The target was a protein from Methylobacteriaceae annotated as nitrate reductase, possibly a single domain of it. The site considered here comprised several β-strands, their adjoining loops and the end of a helix.

Target sequence: MALFGRAPKPDAAARRRVEAWLRKAGGYGPDTAMSVSEIVCTDPACPGTETVVLLFPPGEKTRAVKIAGALDALSEADVAAALGQD

The binder was a nanobody, with three variable loops (CDR1, CDR2 and CDR3) on a conserved framework.

Starting sequence: EVQLVESGGGVVQPGGSLRLSCAASGFTLSRYLMYWYRQAAGIERELIAAIDRKGKPSYVDSVKGRFTISRDNSENTMYLQMNSLRAEDTGLYYCARDENEGGNISRNRFYLSWGQGTLVTVSS

Computed backbone of the complex, before any changes:
């Protein structure tokens, strides 16, 4: 049921899904803040549209994860694969 | 030693302009993907712009058409030209370097190197 006459904005729900998948796959607890952004990268080594997640683990250096694809198009498998390449 | 030093922040009225600089030392700026992030009070840092190794910019929707990222390789300095500033642009602005040098740009996990930030306040 749409509260606003249309489905909820995909980026908010998509952010929560990606954060949840990252916590599960990467073992990050609720104390690790996350900042999810989407950007188009035109460098030949980039996949085009990518999702960049900053991770702020307590007492540790800021870490980042790049995941190929637009935020609302990512799957749980995409997130897991990005973490496995580390 | 890798260092990033932001400057050019200040107090400006809505509709005004500022130009931020990010002076880099200890590395060649054009060999890395470079970013501008900002942080408003109570919010985690958010990505606002990127510039690739060839100098091509990318922006998040909220700043497209108002902000321009650029660099001067001879000065080893990156810039953010901010026009048509709004109250919601208030925050601490950081430049960041992707720690992956050229040939490692495809790595999916990495650390960012950060500057200290420069404060931009947009208020009437």
């Amino acid at each position: 049921m749409a509260l606003f006459g249309r489905a909820p904005k995909p980026d908010a729900a998509a952010r929560r899904r990606v954060e949840a998948w990252l916590r599960k796959a990467g073992g990050y607890g609720p104390d690790t803040a996350m900042s999810v952004s989407e950007i188009v990268c035109t460098d030949p080594a980039c996949p085009g549209t990518e999702t960049v997640v900053l991770l702020f683990p307590p007492g540790e250096k800021t870490r980042a994860v790049k995941i190929a694809g637009a935020l609302d198009a990512l799957s749980e498998a995409d997130v897991a694969a990005a973490l496995g390449q580390d | 030693e890798v260092q990033l030093v932001e400057s050019g922040g200040g107090v400006v009225q809505p509709g005004g302009s500022l130009r931020l600089s990010c002076a880099a030392s200890g590395f060649t700026l054009s060999r890395y993907l470079m970013y501008w992030y900002r942080q408003a009070a109570g919010i985690e840092r958010e990505l606002i712009a990127a510039i690739d190794r060839k100098g091509k910019p990318s922006y998040v929707d909220s700043v497209k058409g108002r902000f321009t990222i650029s660099r001067d390789n001879s000065e080893n300095t990156m810039y953010l030209q901010m026009n048509s500033l709004r109250a919601e642009d208030t925050g601490l602005y950081y430049c960041a370097r992707d720690e992956n040098e050229g040939g490692n740009i495809s790595r999916n996990r990495f650390y960012l190197s950060w500057g200290q930030g420069t404060l931009v306040t947009v208020s009437s």

Residues are numbered sequentially along each chain, not by an antibody scheme. All structures were predictions, and all changes in binding were computed from them rather than measured.

## Trial 1: Leu33

Binder Leu33, in CDR1, was mutated to Gln. The starting design had no reliable placement on the target, so its contacts were unknown. The variant scored about the same and was set aside. Gln33 only grazed target Cys41, apparently too little to matter.

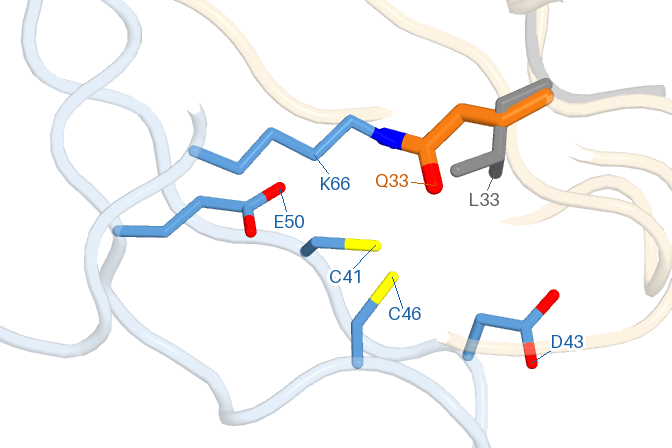
Leu33 to Gln, with the old side chain gray, the new one orange and target residues, including Cys41 and Lys66, blue. In every panel, a dashed line is a polar contact in that particular model; some don't hold up in repeat predictions, and the text doesn't count them.

## Trial 2: Arg109

In CDR3, binder Arg109, also without known contacts, was changed to Met. Predicted binding hardly moved, and the starting design stayed. Met109 lay against target Arg63, Val65 and Leu83, contacts that brought no evident benefit.

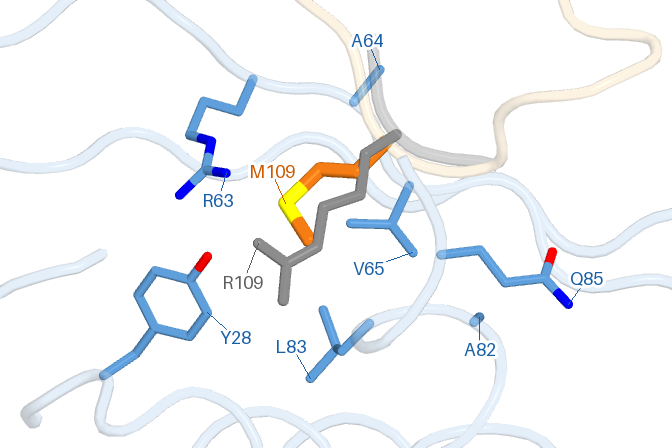
Arg109 to Met near target Arg63, Val65 and Leu83.

## Trial 3: Arg53

Binder Arg53, a CDR2 residue with no established partner, became Tyr. The variant scored about level with the start and was dropped. Exchanging a charge for a ring left the binder's placement uncertain.

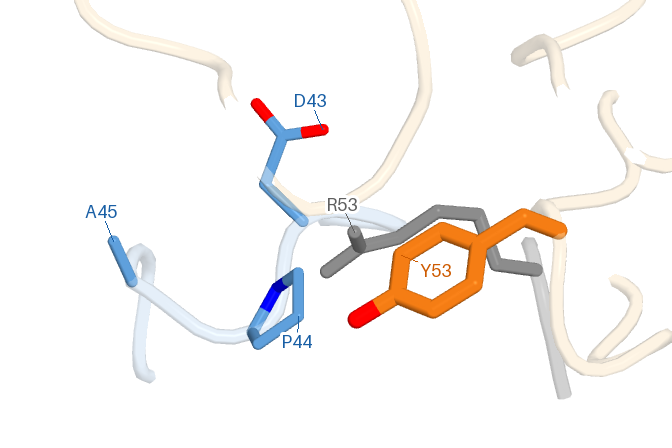
Arg53 to Tyr, with target Asp43, Pro44 and Ala45.

## Trial 4: Arg109

Arg109 of the still unplaced binder was next mutated to Tyr. By the model, binding was about as likely as before, and Arg was retained. No dependable pose emerged to interpret.

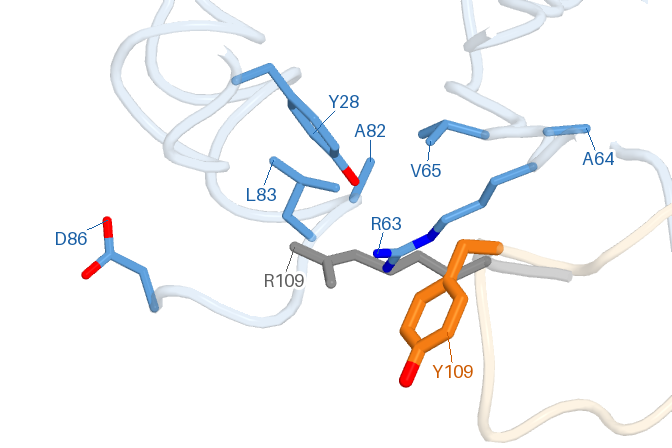
Arg109 to Tyr, with target Arg63, Val65 and Leu83.

## Trial 5: Pro57 and Asn108

Two binder residues without defined contacts changed together: Pro57 to Leu in CDR2 and Asn108 to Pro in CDR3. The pair was predicted to strengthen binding greatly and gave the best design so far.

Leu57 formed backbone hydrogen bonds with target Thr42. Pro108 paired its backbone with that of target Lys66 and rested on Ala82 and Gln85. Proline lacks an amide hydrogen and restricts the chain, so removing one may have freed a hydrogen-bond donor in CDR2, while adding one may have steadied CDR3. Neither mutation was tested alone.

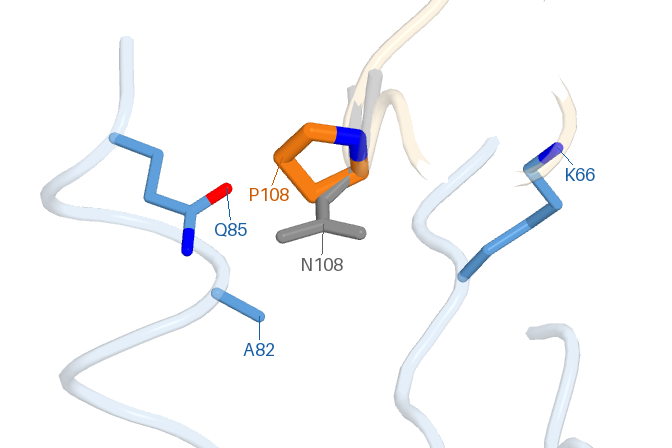
Asn108 to Pro beside target Lys66, Ala82 and Gln85.

## Trial 6: Ile105, Arg109 and Phe110

CDR3 received Ile105 to Trp, Arg109 to Asn and Phe110 to Ile. Ile105 had brushed target Lys66, Arg109 had touched Arg63 and Leu83 and formed a salt bridge with Asp86, and Phe110 had covered Ala64 and Lys66. The variant scored below the best design so far and was discarded.

Trp105 reached target Ile39, Glu50 and Lys66, but Asn109 made only faint contacts, and Ile110 kept just the backbone hydrogen bond to Ala64. The losses at 109 and 110 probably outweighed the new packing.

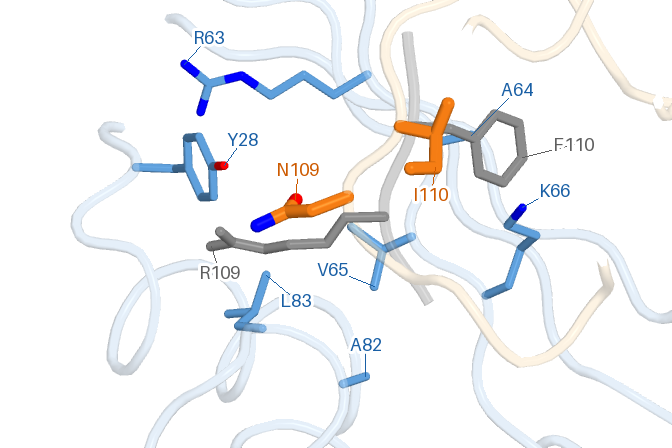
Arg109 to Asn and Phe110 to Ile along target Arg63 through Lys66.

## Trial 7: Tyr59

Binder Tyr59, in CDR2, was mutated to Arg. It had shared a backbone hydrogen bond with target Val40 and leaned on Thr42. The change was predicted to destabilize the complex severely and was rejected. The binder could no longer be placed reliably. Arginine can make the same backbone bond, which suggested that the tyrosine side chain helped hold this segment in position.

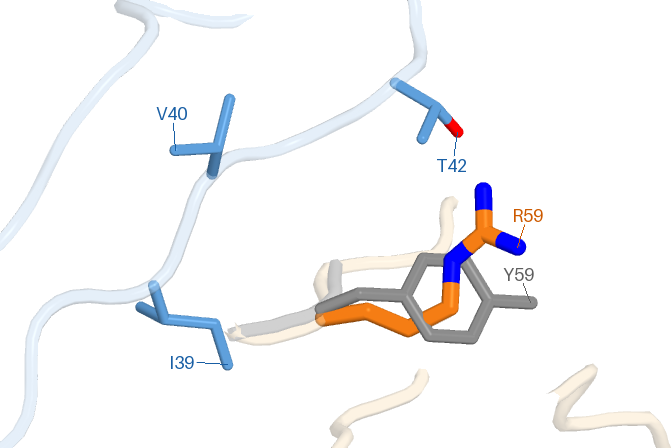
Tyr59 to Arg, overlaid on the earlier pose, with target Ile39, Val40 and Thr42.

## Trial 8: Tyr59 and Pro108

Binder Tyr59 became Trp and Pro108 became Ala. The former had engaged target Val40 and Thr42, the latter Lys66, Ala82 and Gln85. The model judged this variant far less likely to bind, and it was dropped. No trustworthy pose remained. An oversized ring, a looser CDR3 or both could have been responsible.

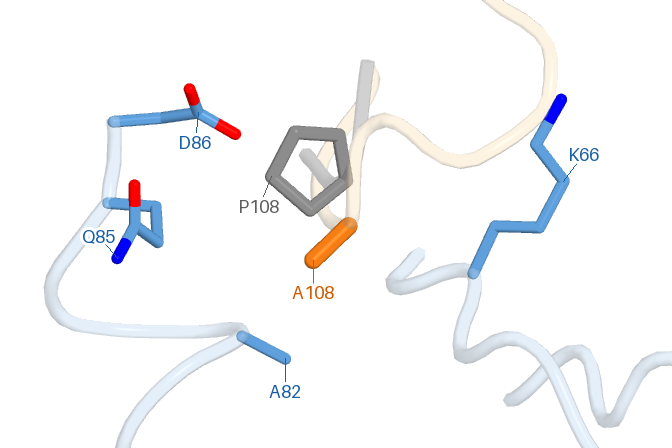
Pro108 to Ala, with target Lys66, Ala82 and Gln85.

## Trial 9: Arg109

Binder Arg109 was changed to Leu. It had touched target Leu83 and paired with Asp86, while lying against the similarly charged Arg63. The mutation was predicted to strengthen binding and was carried forward.

Leu109 still packed against Arg63 and Leu83. Relief from repulsion, with the nonpolar contact preserved, plausibly repaid the lost salt bridge. Elsewhere, binder Leu33 met target Lys66 and binder Leu112 met Ala64, while framework Leu47 lost a hydrogen bond to target Ser37 and Trp114 left Thr62.

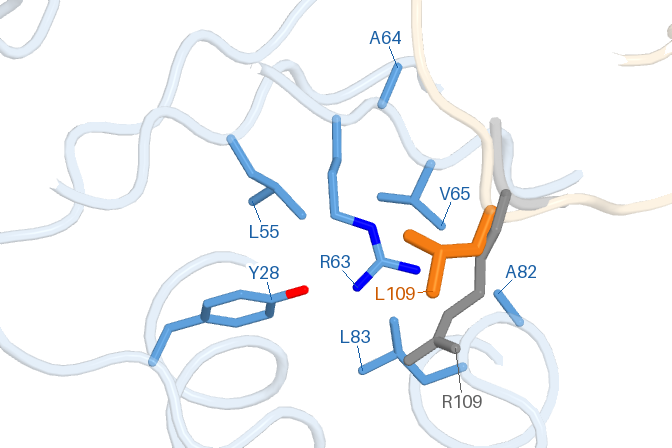
Arg109 to Leu among target Arg63, Val65 and Leu83.

## Trial 10: Tyr35, Leu109 and Phe110

The binder mutations were Tyr35 to Phe in CDR1, Leu109 to Ile and Phe110 to Glu. Tyr35 had skimmed target Lys66, Leu109 had contacted Arg63 and Leu83, and Phe110 had lain over Ala64 and Lys66. The combination scored below the best design so far and was not kept.

Phe35 had no lasting contact, and Ile109 added target Tyr28 and Val65. Glu110 retained the backbone bond to Ala64 without the packing. As in trial 6, losing the ring at 110 was a plausible but unisolated cause.

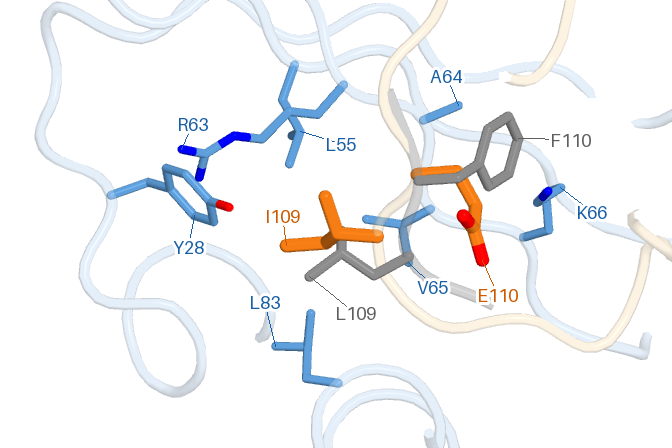
Leu109 to Ile and Phe110 to Glu near target Tyr28, Ala64, Lys66 and Leu83.

## Trial 11: Leu33

Binder Leu33, which rested on target Lys66, was shortened to Ala. Predicted binding was essentially unchanged, and the mutation was not adopted. Ala33 made no stable contact, while binder Trp114 regained target Thr62. The leucine's contact therefore seemed dispensable.

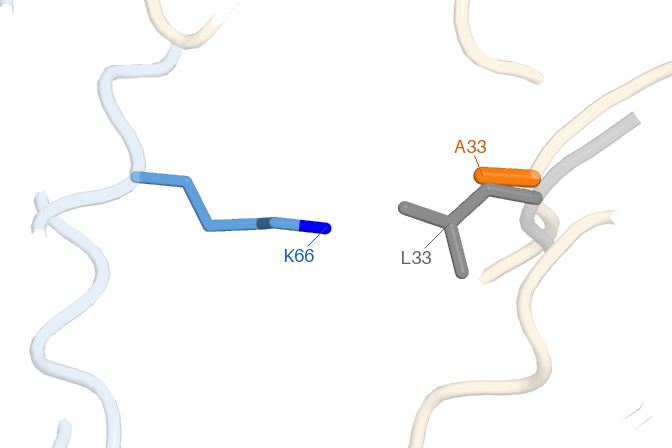
Leu33 to Ala, with target Lys66.

## Trial 12: Tyr59, Leu109 and Tyr111

This trial combined binder Tyr59 to Trp, Leu109 to Glu and Tyr111 to Trp. On the target, Tyr59 had contacted Val40 and Thr42, Leu109 had met Arg63 and Leu83, and Tyr111 had lain along Lys61 and Arg63. The set was predicted to weaken binding sharply and was rejected. Without a reliable pose, contacts could not explain the loss, although replacing Tyr59 was again a suspect.

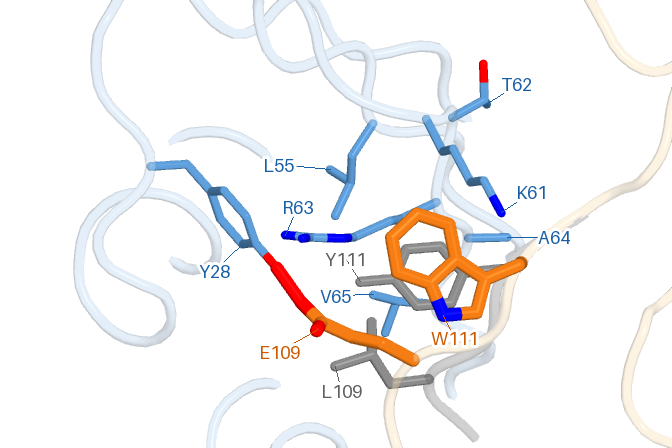
Leu109 to Glu and Tyr111 to Trp, with target Lys61, Arg63 and Val65.

## Trial 13: Tyr59 and Pro108

Binder Tyr59 was mutated to Val and Pro108 to Phe. Their backbones had bonded to target Val40 and Lys66, respectively. The variant scored far below the best design so far and was abandoned. Its placement was uncertain, consistent with a need for tyrosine at 59, though losing the proline may have contributed.

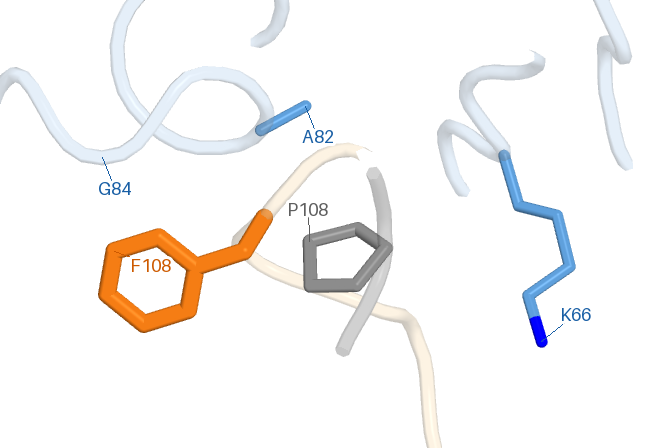
Pro108 to Phe, superimposed on the earlier pose, with target Lys66, Ala82 and Gly84.

## Trial 14: Leu57 and Asn100

Binder Leu57, whose backbone bonded to target Thr42, became Thr, and Asn100, a CDR3 residue with no steady partner, became Arg. The pair was predicted to destabilize the complex greatly and was discarded.

Thr57 scarcely reached Thr42, and Arg100 sat near the positive charge of target Lys66. Binder Lys56 moved from target Asp43 and Cys46 to Thr42, and binder Ser58 bonded to Val40. CDR2 appeared to have slipped out of register, although neither mutation could be blamed alone.

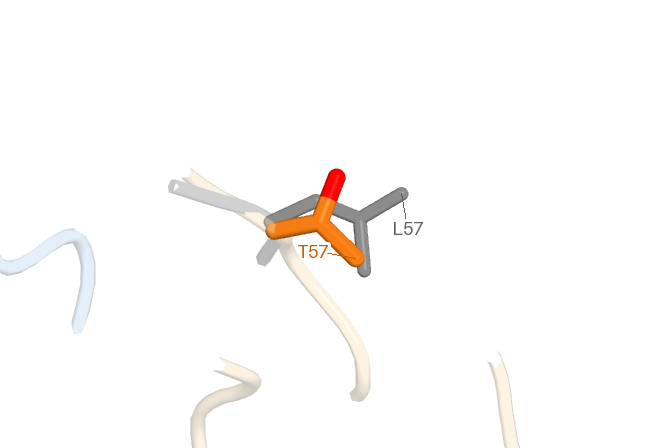
Leu57 to Thr, with the old binder laid onto the new pose and no target residue close enough to draw.

## Trial 15: Leu33, Lys56 and Asn100

The binder received Leu33 to Ala, Lys56 to Arg and Asn100 to Arg. Leu33 had touched target Lys66, Lys56 in CDR2 had rested on Asp43 and Cys46, and Asn100 had lacked a partner. By the model, this variant was far more likely to bind, and it became the best design so far.

Arg56 kept the same partners, Ala33 lost its contact, Arg100 again approached Lys66, and binder Trp114 regained target Thr62. These contacts did not readily explain so large a gain. Arginine's broad guanidinium group may have suited the loop around Asp43, but that mutation was never isolated.

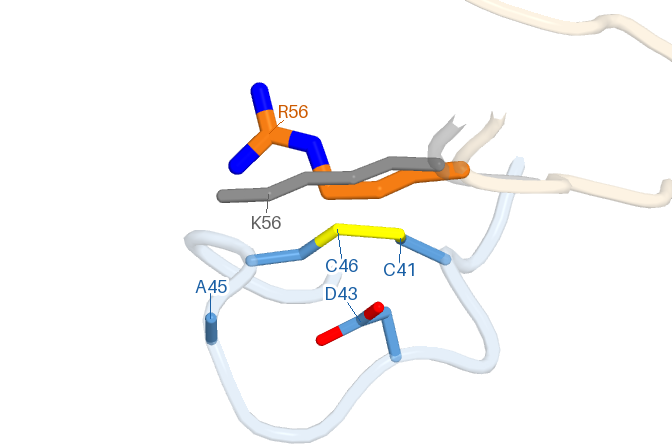
Lys56 to Arg beside target Cys41, Asp43, Ala45 and Cys46.

## Trial 16: Leu57

Binder Leu57, hydrogen-bonded through its backbone to target Thr42, was changed to Lys. The variant scored about the same, so Leu stayed. Lys57 preserved those bonds, and binder Ser58 gained contact with target Cys41. This position seemed to work through its main chain, which proline or β-branched threonine might have presented less well.

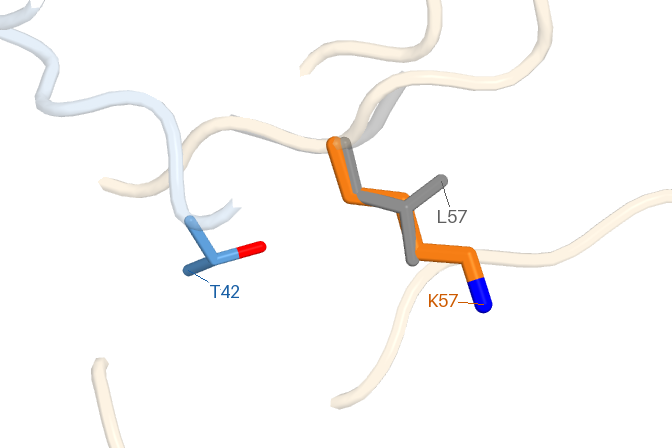
Leu57 to Lys next to target Thr42.

## Trial 17: Tyr35 and Leu109

Binder Tyr35, in glancing contact with target Lys66, became Asp, and Leu109, seated against Arg63 and Leu83, became Ile. The mutations were predicted to weaken binding and were not kept.

Binder Asp35 and Asp98 both formed salt bridges with Lys66, and Ile109 added target Val65. However, binder Glu99 lost its bridge to target Lys61, and framework Leu47 and Trp114 lost packing on Ser37 and Leu54, respectively. The new ion pairs may not have repaid those losses and the cost of stripping water from the charges.

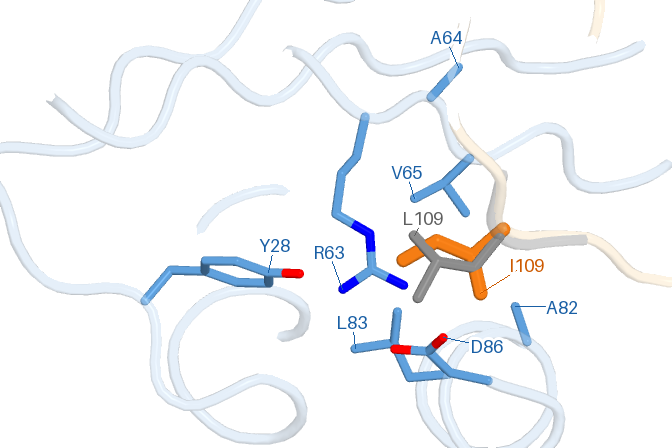
Leu109 to Ile among target Arg63, Val65 and Leu83.

## The final design

The best design overall came from trial 15. It scored far above the start and had a confidently predicted interface. It carried Leu33 to Ala, Lys56 to Arg, Pro57 to Leu, Asn100 to Arg, Asn108 to Pro and Arg109 to Leu.

Final sequence: EVQLVESGGGVVQPGGSLRLSCAASGFTLSRYAMYWYRQAAGIERELIAAIDRKGRLSYVDSVKGRFTISRDNSENTMYLQMNSLRAEDTGLYYCARDEREGGNISRPLFYLSWGQGTLVTVSS

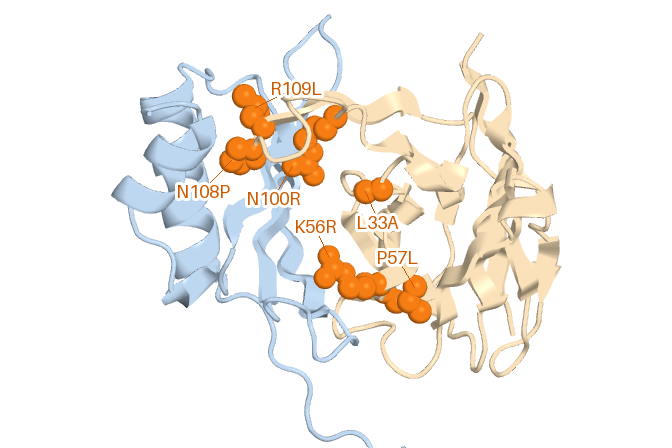
The final complex, with the target pale blue, the binder pale orange and side chains that differ from the start as orange spheres.

The predictions favored a binder that paired its backbone with two stretches of the target: CDR2 positions 57 and 59 with Thr42 and Val40, and CDR3 positions 108 and 110 with Lys66 and Ala64. Framework Tyr37, Leu47 and Trp114 covered the nonpolar surface around target Ile39, Val52 and Leu54.

In CDR2, the preferred side chains were Leu or Lys at 57 and Tyr at 59, with Arg56 favored in the company of Ala33 and Arg100. In CDR3, uncharged Leu at 109 suited the space beside target Arg63 and Leu83. Rigid Pro108 and aromatic Phe110 and Tyr111 also appeared worth keeping, although they were only tested in combinations.

The predictions argued against replacing Tyr59 or returning arginine to 109. More tentatively, they disfavored Pro or Thr at 57, removing the ring at 110, and trading established packing for extra salt bridges.